# Minibinder substitutions against a Coraliomargarita akajimensis glyoxalase family protein

The target was the glyoxalase/bleomycin resistance protein/dioxygenase from Coraliomargarita akajimensis.

Target sequence: MVPSRDVAETTAFFTEILKFKVILNSADYCIVGHGEFEIHIQTAEATVGQMSFYMEVDDLDQVWSLIQEVKTDLKLRPPFEQAYGMREIHLQVPATKALLFIGQAC

Starting binder sequence: RIRRLGVPVNEEDAENVRVEADEYFRIGDRRYRLFAVRFRSRGRNYLLVQLFRVDDDGNERVVLVSLYELPQ

All structures and binding effects described here were predicted by computation, and none was measured in an experiment.

## p.Arg4Met and p.Tyr68Asn

Together, p.Arg4Met and p.Tyr68Asn were expected to hurt binding, so the starting design remained the current lead. Binder Arg4, in strand 1, had formed a salt bridge with target Glu56. Binder Tyr68, in strand 5, had rested against target Met51 and hydrogen-bonded to the target's Met1 backbone. The mutant could not be placed reliably, and the loss of the charge could not be separated from that of the ring.

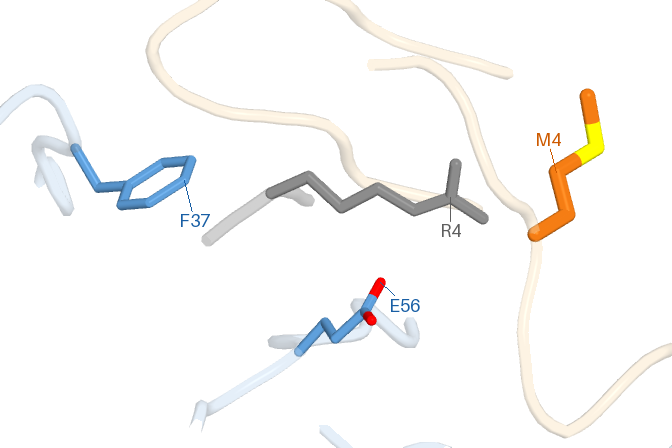
The p.Arg4Met substitution, overlaid on the earlier pose near target Phe37 and Glu56, with the old side chain gray, the new one orange and target residues blue. Throughout, dashed lines are the polar contacts of just the one model drawn; the discussion ignores those that don't recur across predictions.

## p.Arg1Ser

No real change in predicted binding followed p.Arg1Ser, and it was not kept. At the binder's N-terminus, serine gave up arginine's packing against target His34 but preserved the backbone pairing with target Asp58 and added a hydrogen bond to that residue. Binder Ile27 also reached target Ile31. The gains and the loss may have canceled.

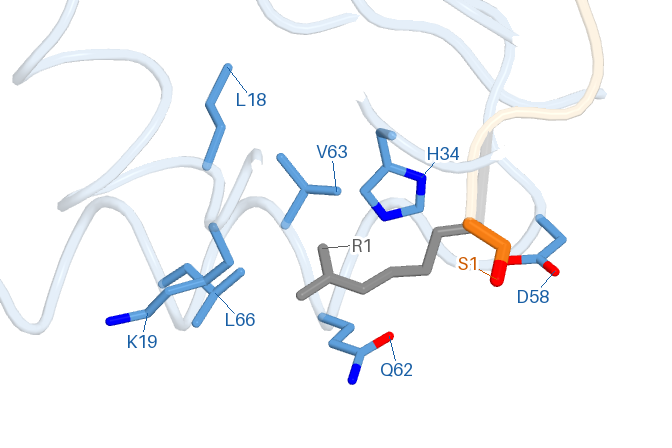
The p.Arg1Ser substitution near target His34, Asp58 and Gln62.

## p.Arg61Glu

The p.Arg61Glu mutant was expected to bind about as well as the current lead, which stayed in place. In strand 5, binder Arg61 had packed against target Glu36 and hydrogen-bonded to its backbone. Glutamate put a like charge there instead, but binder Arg53 picked up a bond to the same backbone, perhaps compensating.

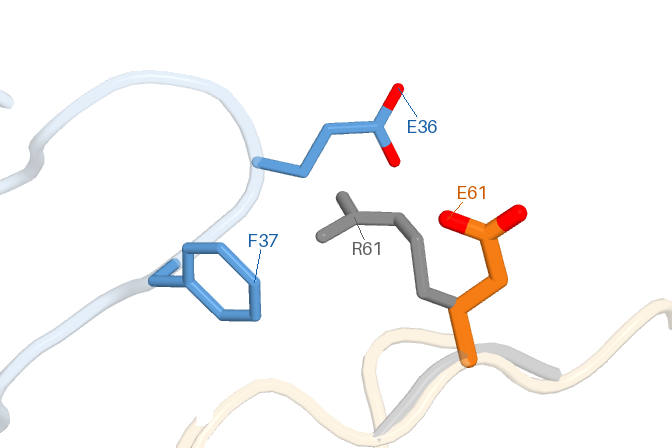
The p.Arg61Glu substitution beside target Glu36 and Phe37.

## p.Val63Leu

The p.Val63Leu substitution was expected to hurt and was dropped. Binder Val63, in strand 5, had paired backbones with target Glu38 and packed against it, whereas the mutant had no dependable pose. Valine's compact, β-branched side chain favors strands and may have fitted better than the longer leucine.

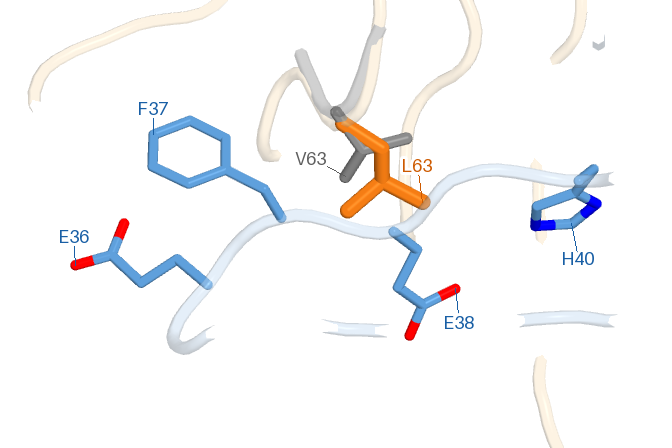
The p.Val63Leu substitution near target Phe37, Glu38 and His40.

## p.Arg30Ala

Binding was expected to suffer with p.Arg30Ala, which was set aside. From strand 3, binder Arg30 had lain against target Ile23 and made a salt bridge with target Glu38. Alanine offered neither the reach nor the charge, a likely reason that the mutant's placement was uncertain.

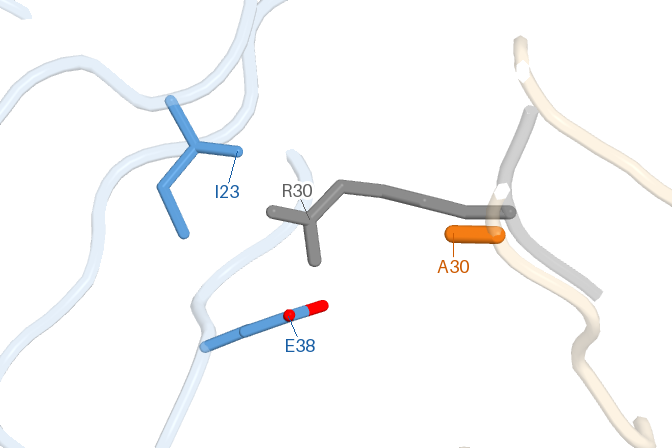
The p.Arg30Ala substitution with target Ile23 and Glu38.

## p.Tyr32Phe

The p.Tyr32Phe substitution was expected to hurt, leaving the current lead unchanged. Binder Tyr32, in strand 3, had packed against target His40 and hydrogen-bonded to target Glu38. No reliable complex emerged for the mutant. Since phenylalanine lacks only the hydroxyl, the bond to the carboxylate probably mattered.

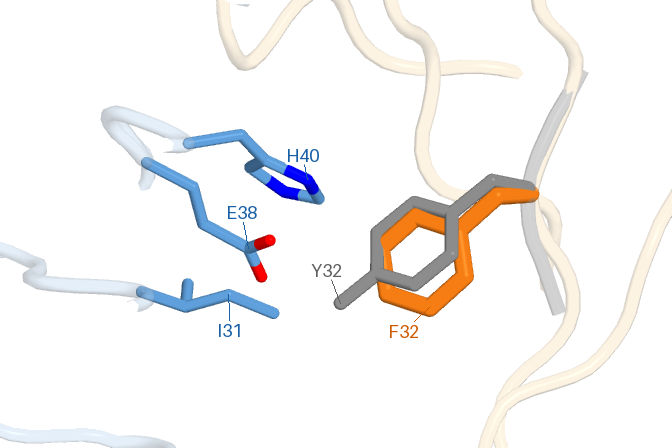
The p.Tyr32Phe substitution, overlaid on the earlier pose near target Ile31, Glu38 and His40.

## p.Leu51Arg

Weaker binding was predicted for p.Leu51Arg, and it was discarded. Binder Leu51, in strand 4, had given target His40 a nonpolar surface to rest on. With arginine the binding mode became uncertain, perhaps because a long, charged side chain was hard to accommodate against that ring.

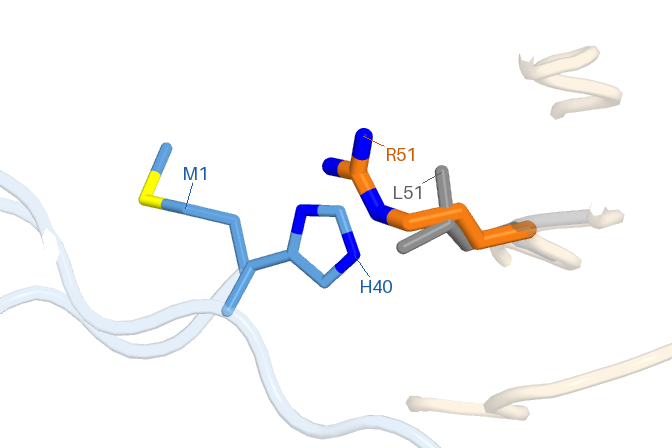
The p.Leu51Arg substitution near target Met1 and His40.

## p.Leu64Glu

The p.Leu64Glu substitution was expected to help greatly, and this mutant became the current lead. In strand 5, binder Leu64 had packed against target Phe53. Glutamate instead hydrogen-bonded to the backbones of target Met1 and His40 and lay against target Ile39 and His40. Its carboxylate probably satisfied backbone NH groups, which leucine's side chain could not do.

Elsewhere in the binder, Pro8 took up contact with target Phe53, Ile27 touched target Ile31, and Ser66 bonded to the target's Met1 backbone. These additions may have shared in the gain.

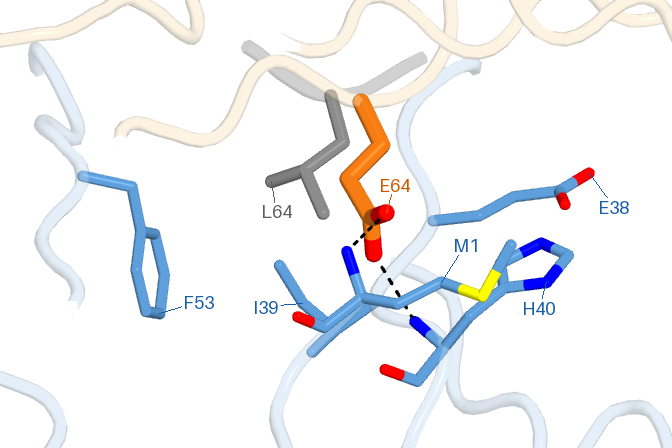
The p.Leu64Glu substitution among target Met1, Ile39, His40 and Phe53.

## p.Ile2Val and p.Ile27Ser

The combination of p.Ile2Val and p.Ile27Ser was expected to hurt and was not retained. In the binder's N-terminal loop, Val2 kept isoleucine's contacts with target Phe20, His34 and Phe37, and its backbone gained a bond to His34. In strand 2, binder Ser27 only grazed target Leu24, Tyr29 and Ile31, where isoleucine had packed. Binder Arg3 also lost packing against target Glu56. The vacated hydrophobic patch was a plausible cause, though neither substitution was tested alone.

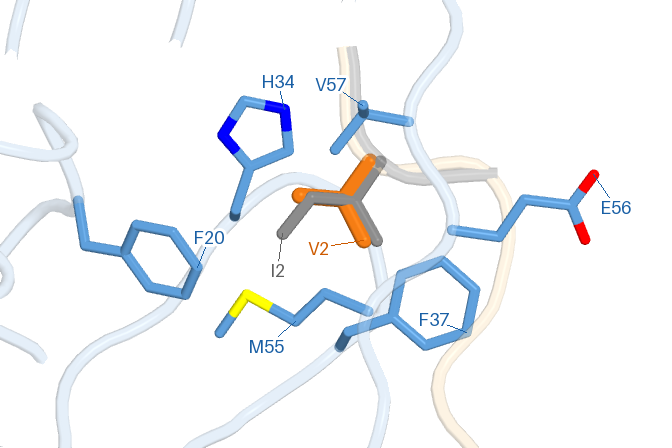
The p.Ile2Val substitution near target Phe20, His34, Phe37 and Met55.

## p.Glu69Tyr

Predicted binding improved with p.Glu69Tyr, which joined Glu64 in the current lead. Binder Glu69, in strand 5, had only paired backbones with target Gln50. Tyrosine kept that pairing, packed along target Gln50, Met51 and Ser52, and hydrogen-bonded to Ser52. A broad ring with a polar tip seemed to suit this uncharged stretch.

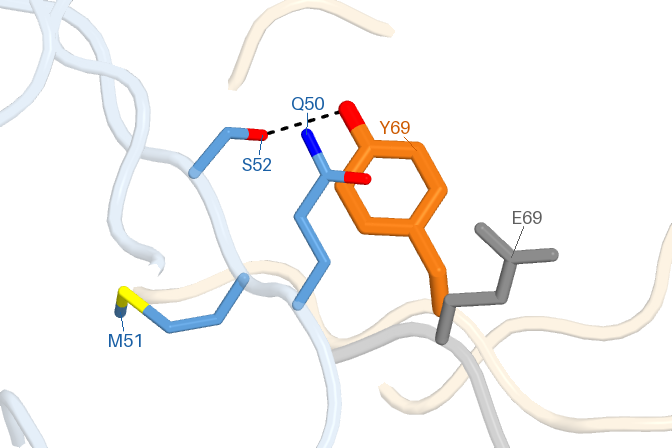
The p.Glu69Tyr substitution alongside target Gln50, Met51 and Ser52.

## p.Arg1Ser with Glu64 and Tyr69 present

On this background, p.Arg1Ser was expected to help and was carried forward. Binder Ser1 again traded packing against target His34 for more backbone bonding to target Asp58, but now its hydroxyl bonded to Asp58 as well. That may have tipped the balance, and it suggested that a neutral substitution could become useful after other changes.

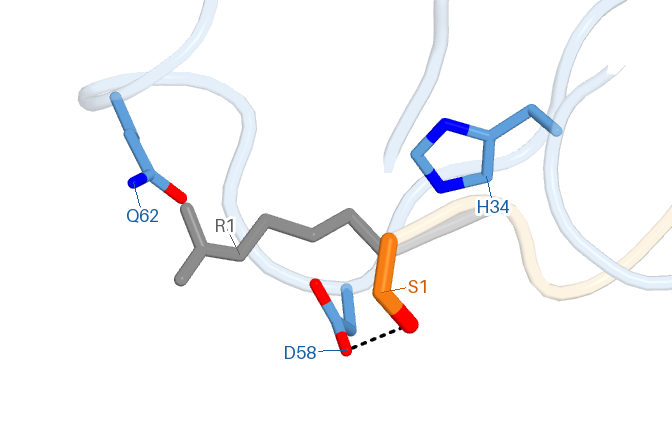
The p.Arg1Ser substitution with target His34, Asp58 and Gln62.

## p.Arg3Leu

The p.Arg3Leu substitution was expected to make little difference and was not adopted. In strand 1, binder Arg3 had paired backbones with target Glu56, formed a salt bridge with it, and packed against target Val57 and Asp58. Leucine lost the salt bridge but kept the pairing and packed against all of these residues. Charge therefore appeared dispensable while the strand stayed in position.

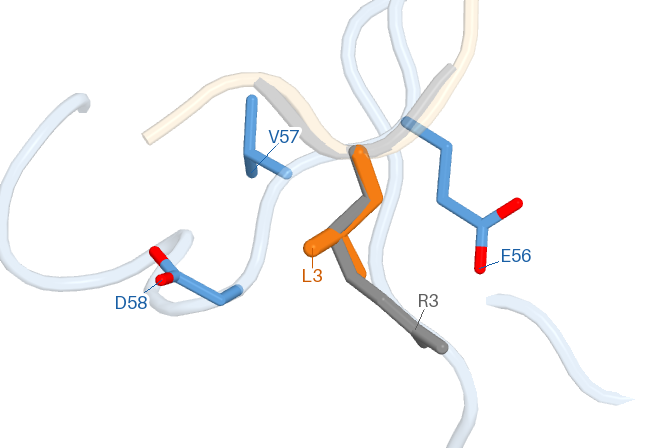
The p.Arg3Leu substitution beside target Glu56, Val57 and Asp58.

## p.Tyr68His

The p.Tyr68His substitution was expected to hurt, so tyrosine stayed. Binder His68 still touched target Met51 but lost the packing against target Pro3 and the bond to the target's Met1 backbone. Binder Arg3 also lost its salt bridge with target Glu56, and binder Glu64 its packing against target His40. Histidine was probably too short to span the site, as asparagine may have been earlier.

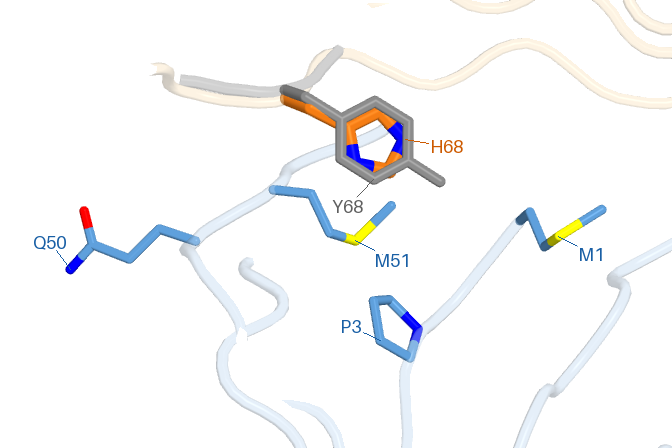
The p.Tyr68His substitution near target Met1, Pro3 and Met51.

## p.Arg30Gln

A large loss of binding was expected from p.Arg30Gln, which was rejected. Binder Gln30 made no lasting contact, giving up both target Ile23 and the salt bridge with target Glu38. Binder Ser1 also lost a backbone bond to target Asp58, and binder Tyr32 its packing against target Ile31. Together with the alanine mutant, this suggested a need for length and positive charge that polarity alone could not meet.

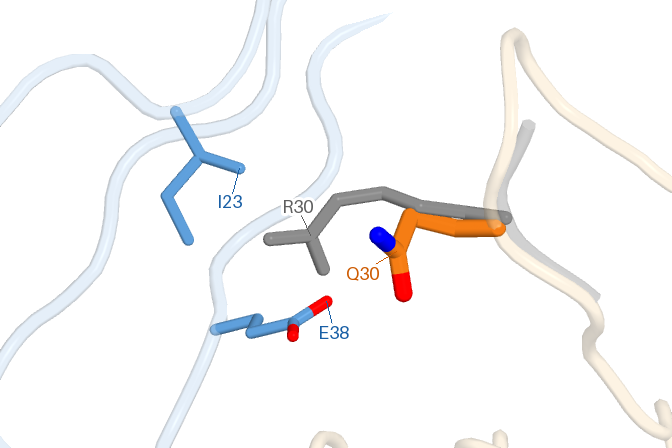
The p.Arg30Gln substitution with target Ile23 and Glu38.

## p.Phe39Ile

Predicted binding was essentially unchanged by p.Phe39Ile, and the current lead stood. Neither side chain at this position in binder strand 3 made steady contact with the target, consistent with a neutral exchange of hydrophobic residues.

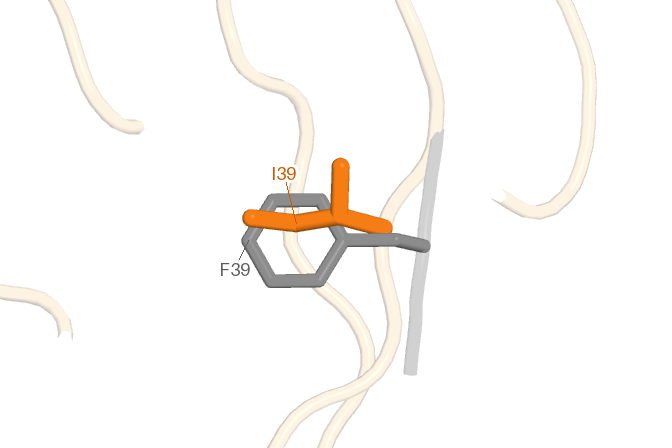
The p.Phe39Ile substitution, with no target residue close enough to draw.

## p.Leu67Val

The p.Leu67Val substitution was expected neither to help nor to hurt, and was left out. This residue in binder strand 5 met target Ser52 through backbone hydrogen bonding, which valine preserved, so its side chain probably mattered little. Binder Glu64 lost packing against target His40 without evident cost.

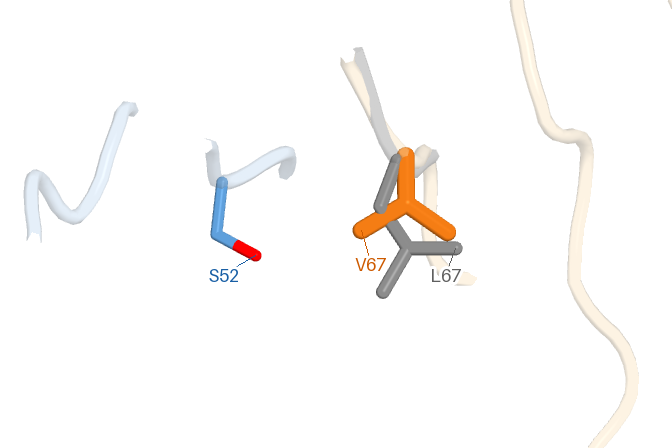
The p.Leu67Val substitution opposite target Ser52.

## p.Val9Ile and p.Glu11Leu

Introduced together, p.Val9Ile and p.Glu11Leu were expected to help, and both entered the current lead. These binder loop positions had no sustained contact with the target before or after. The contacts did not explain the gain, and neither substitution could be credited alone.

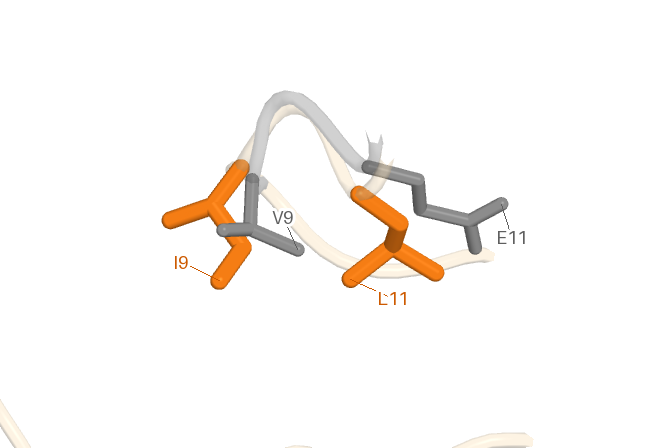
The p.Val9Ile and p.Glu11Leu substitutions, with no target residue close enough to draw.

## p.Arg3Tyr

The p.Arg3Tyr substitution was expected to hurt and was not taken forward. Binder Tyr3 packed among target Leu18, Phe20, His34, Phe37, Met55 and Val57, with hydrogen bonds to His34 and the Leu18 backbone. However, it abandoned both the backbone pairing and the salt bridge with target Glu56.

Binder Ile2 lost target Phe20 and His34, while binder Ser1 exchanged its backbone pairing with target Asp58 for bonds to target Asp59 and Gln62. Unlike leucine, the ring seemed to take over its neighbor's pocket and pull the strand out of register.

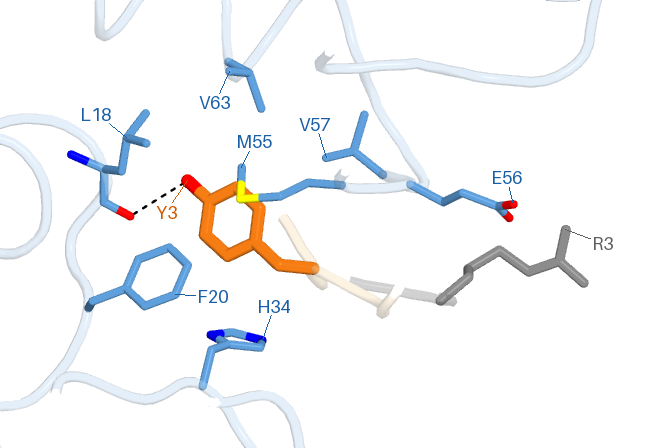
The p.Arg3Tyr substitution near target Leu18, Phe20, His34 and Glu56, with the old binder overlaid on the new pose.

## Final design

The best design overall carried p.Arg1Ser, p.Val9Ile, p.Glu11Leu, p.Leu64Glu and p.Glu69Tyr. It was expected to bind far better than the starting design, and its interface was predicted with confidence.

Final binder sequence: SIRRLGVPINLEDAENVRVEADEYFRIGDRRYRLFAVRFRSRGRNYLLVQLFRVDDDGNERVVEVSLYYLPQ

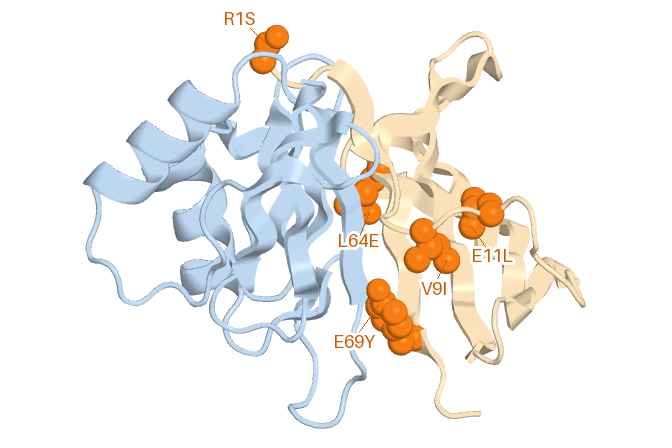
The final complex, with the target pale blue, the binder pale orange and the side chains that differ from the start as orange spheres.

## What the predictions favored for this target

The predictions favored a binder that paired backbones with the target's strands: binder strand 1 with target Tyr54 and Glu56, and strand 5 with target Glu38, Gln50 and Ser52. Valine was preferred to leucine at binder position 63, whereas either served at 67.

Around target Glu38 and His40, the favored binder residues were a long, positive Arg30, a hydroxyl-bearing Tyr32 and a nonpolar Leu51. Glu64, accepting hydrogen bonds from the target backbone, brought the largest predicted gain. Tyrosines at binder positions 68 and 69 combined packing with hydrogen bonding near target Met1 and Gln50 to Ser52, and a small polar Ser1 suited target Asp58 once Glu64 and Tyr69 were present.

Binder Ile2 and Leu5 covered the hydrophobic patch at target Phe37 and Met55, Ile27 covered the one around target Tyr29, and Arg4 paired with target Glu56, although none was tested on its own. The predictions argued against shortening or neutralizing binder Arg30, removing the Tyr32 hydroxyl, putting arginine at 51, shrinking Tyr68, or placing a bulky ring at position 3, where extra packing came at the expense of strand pairing.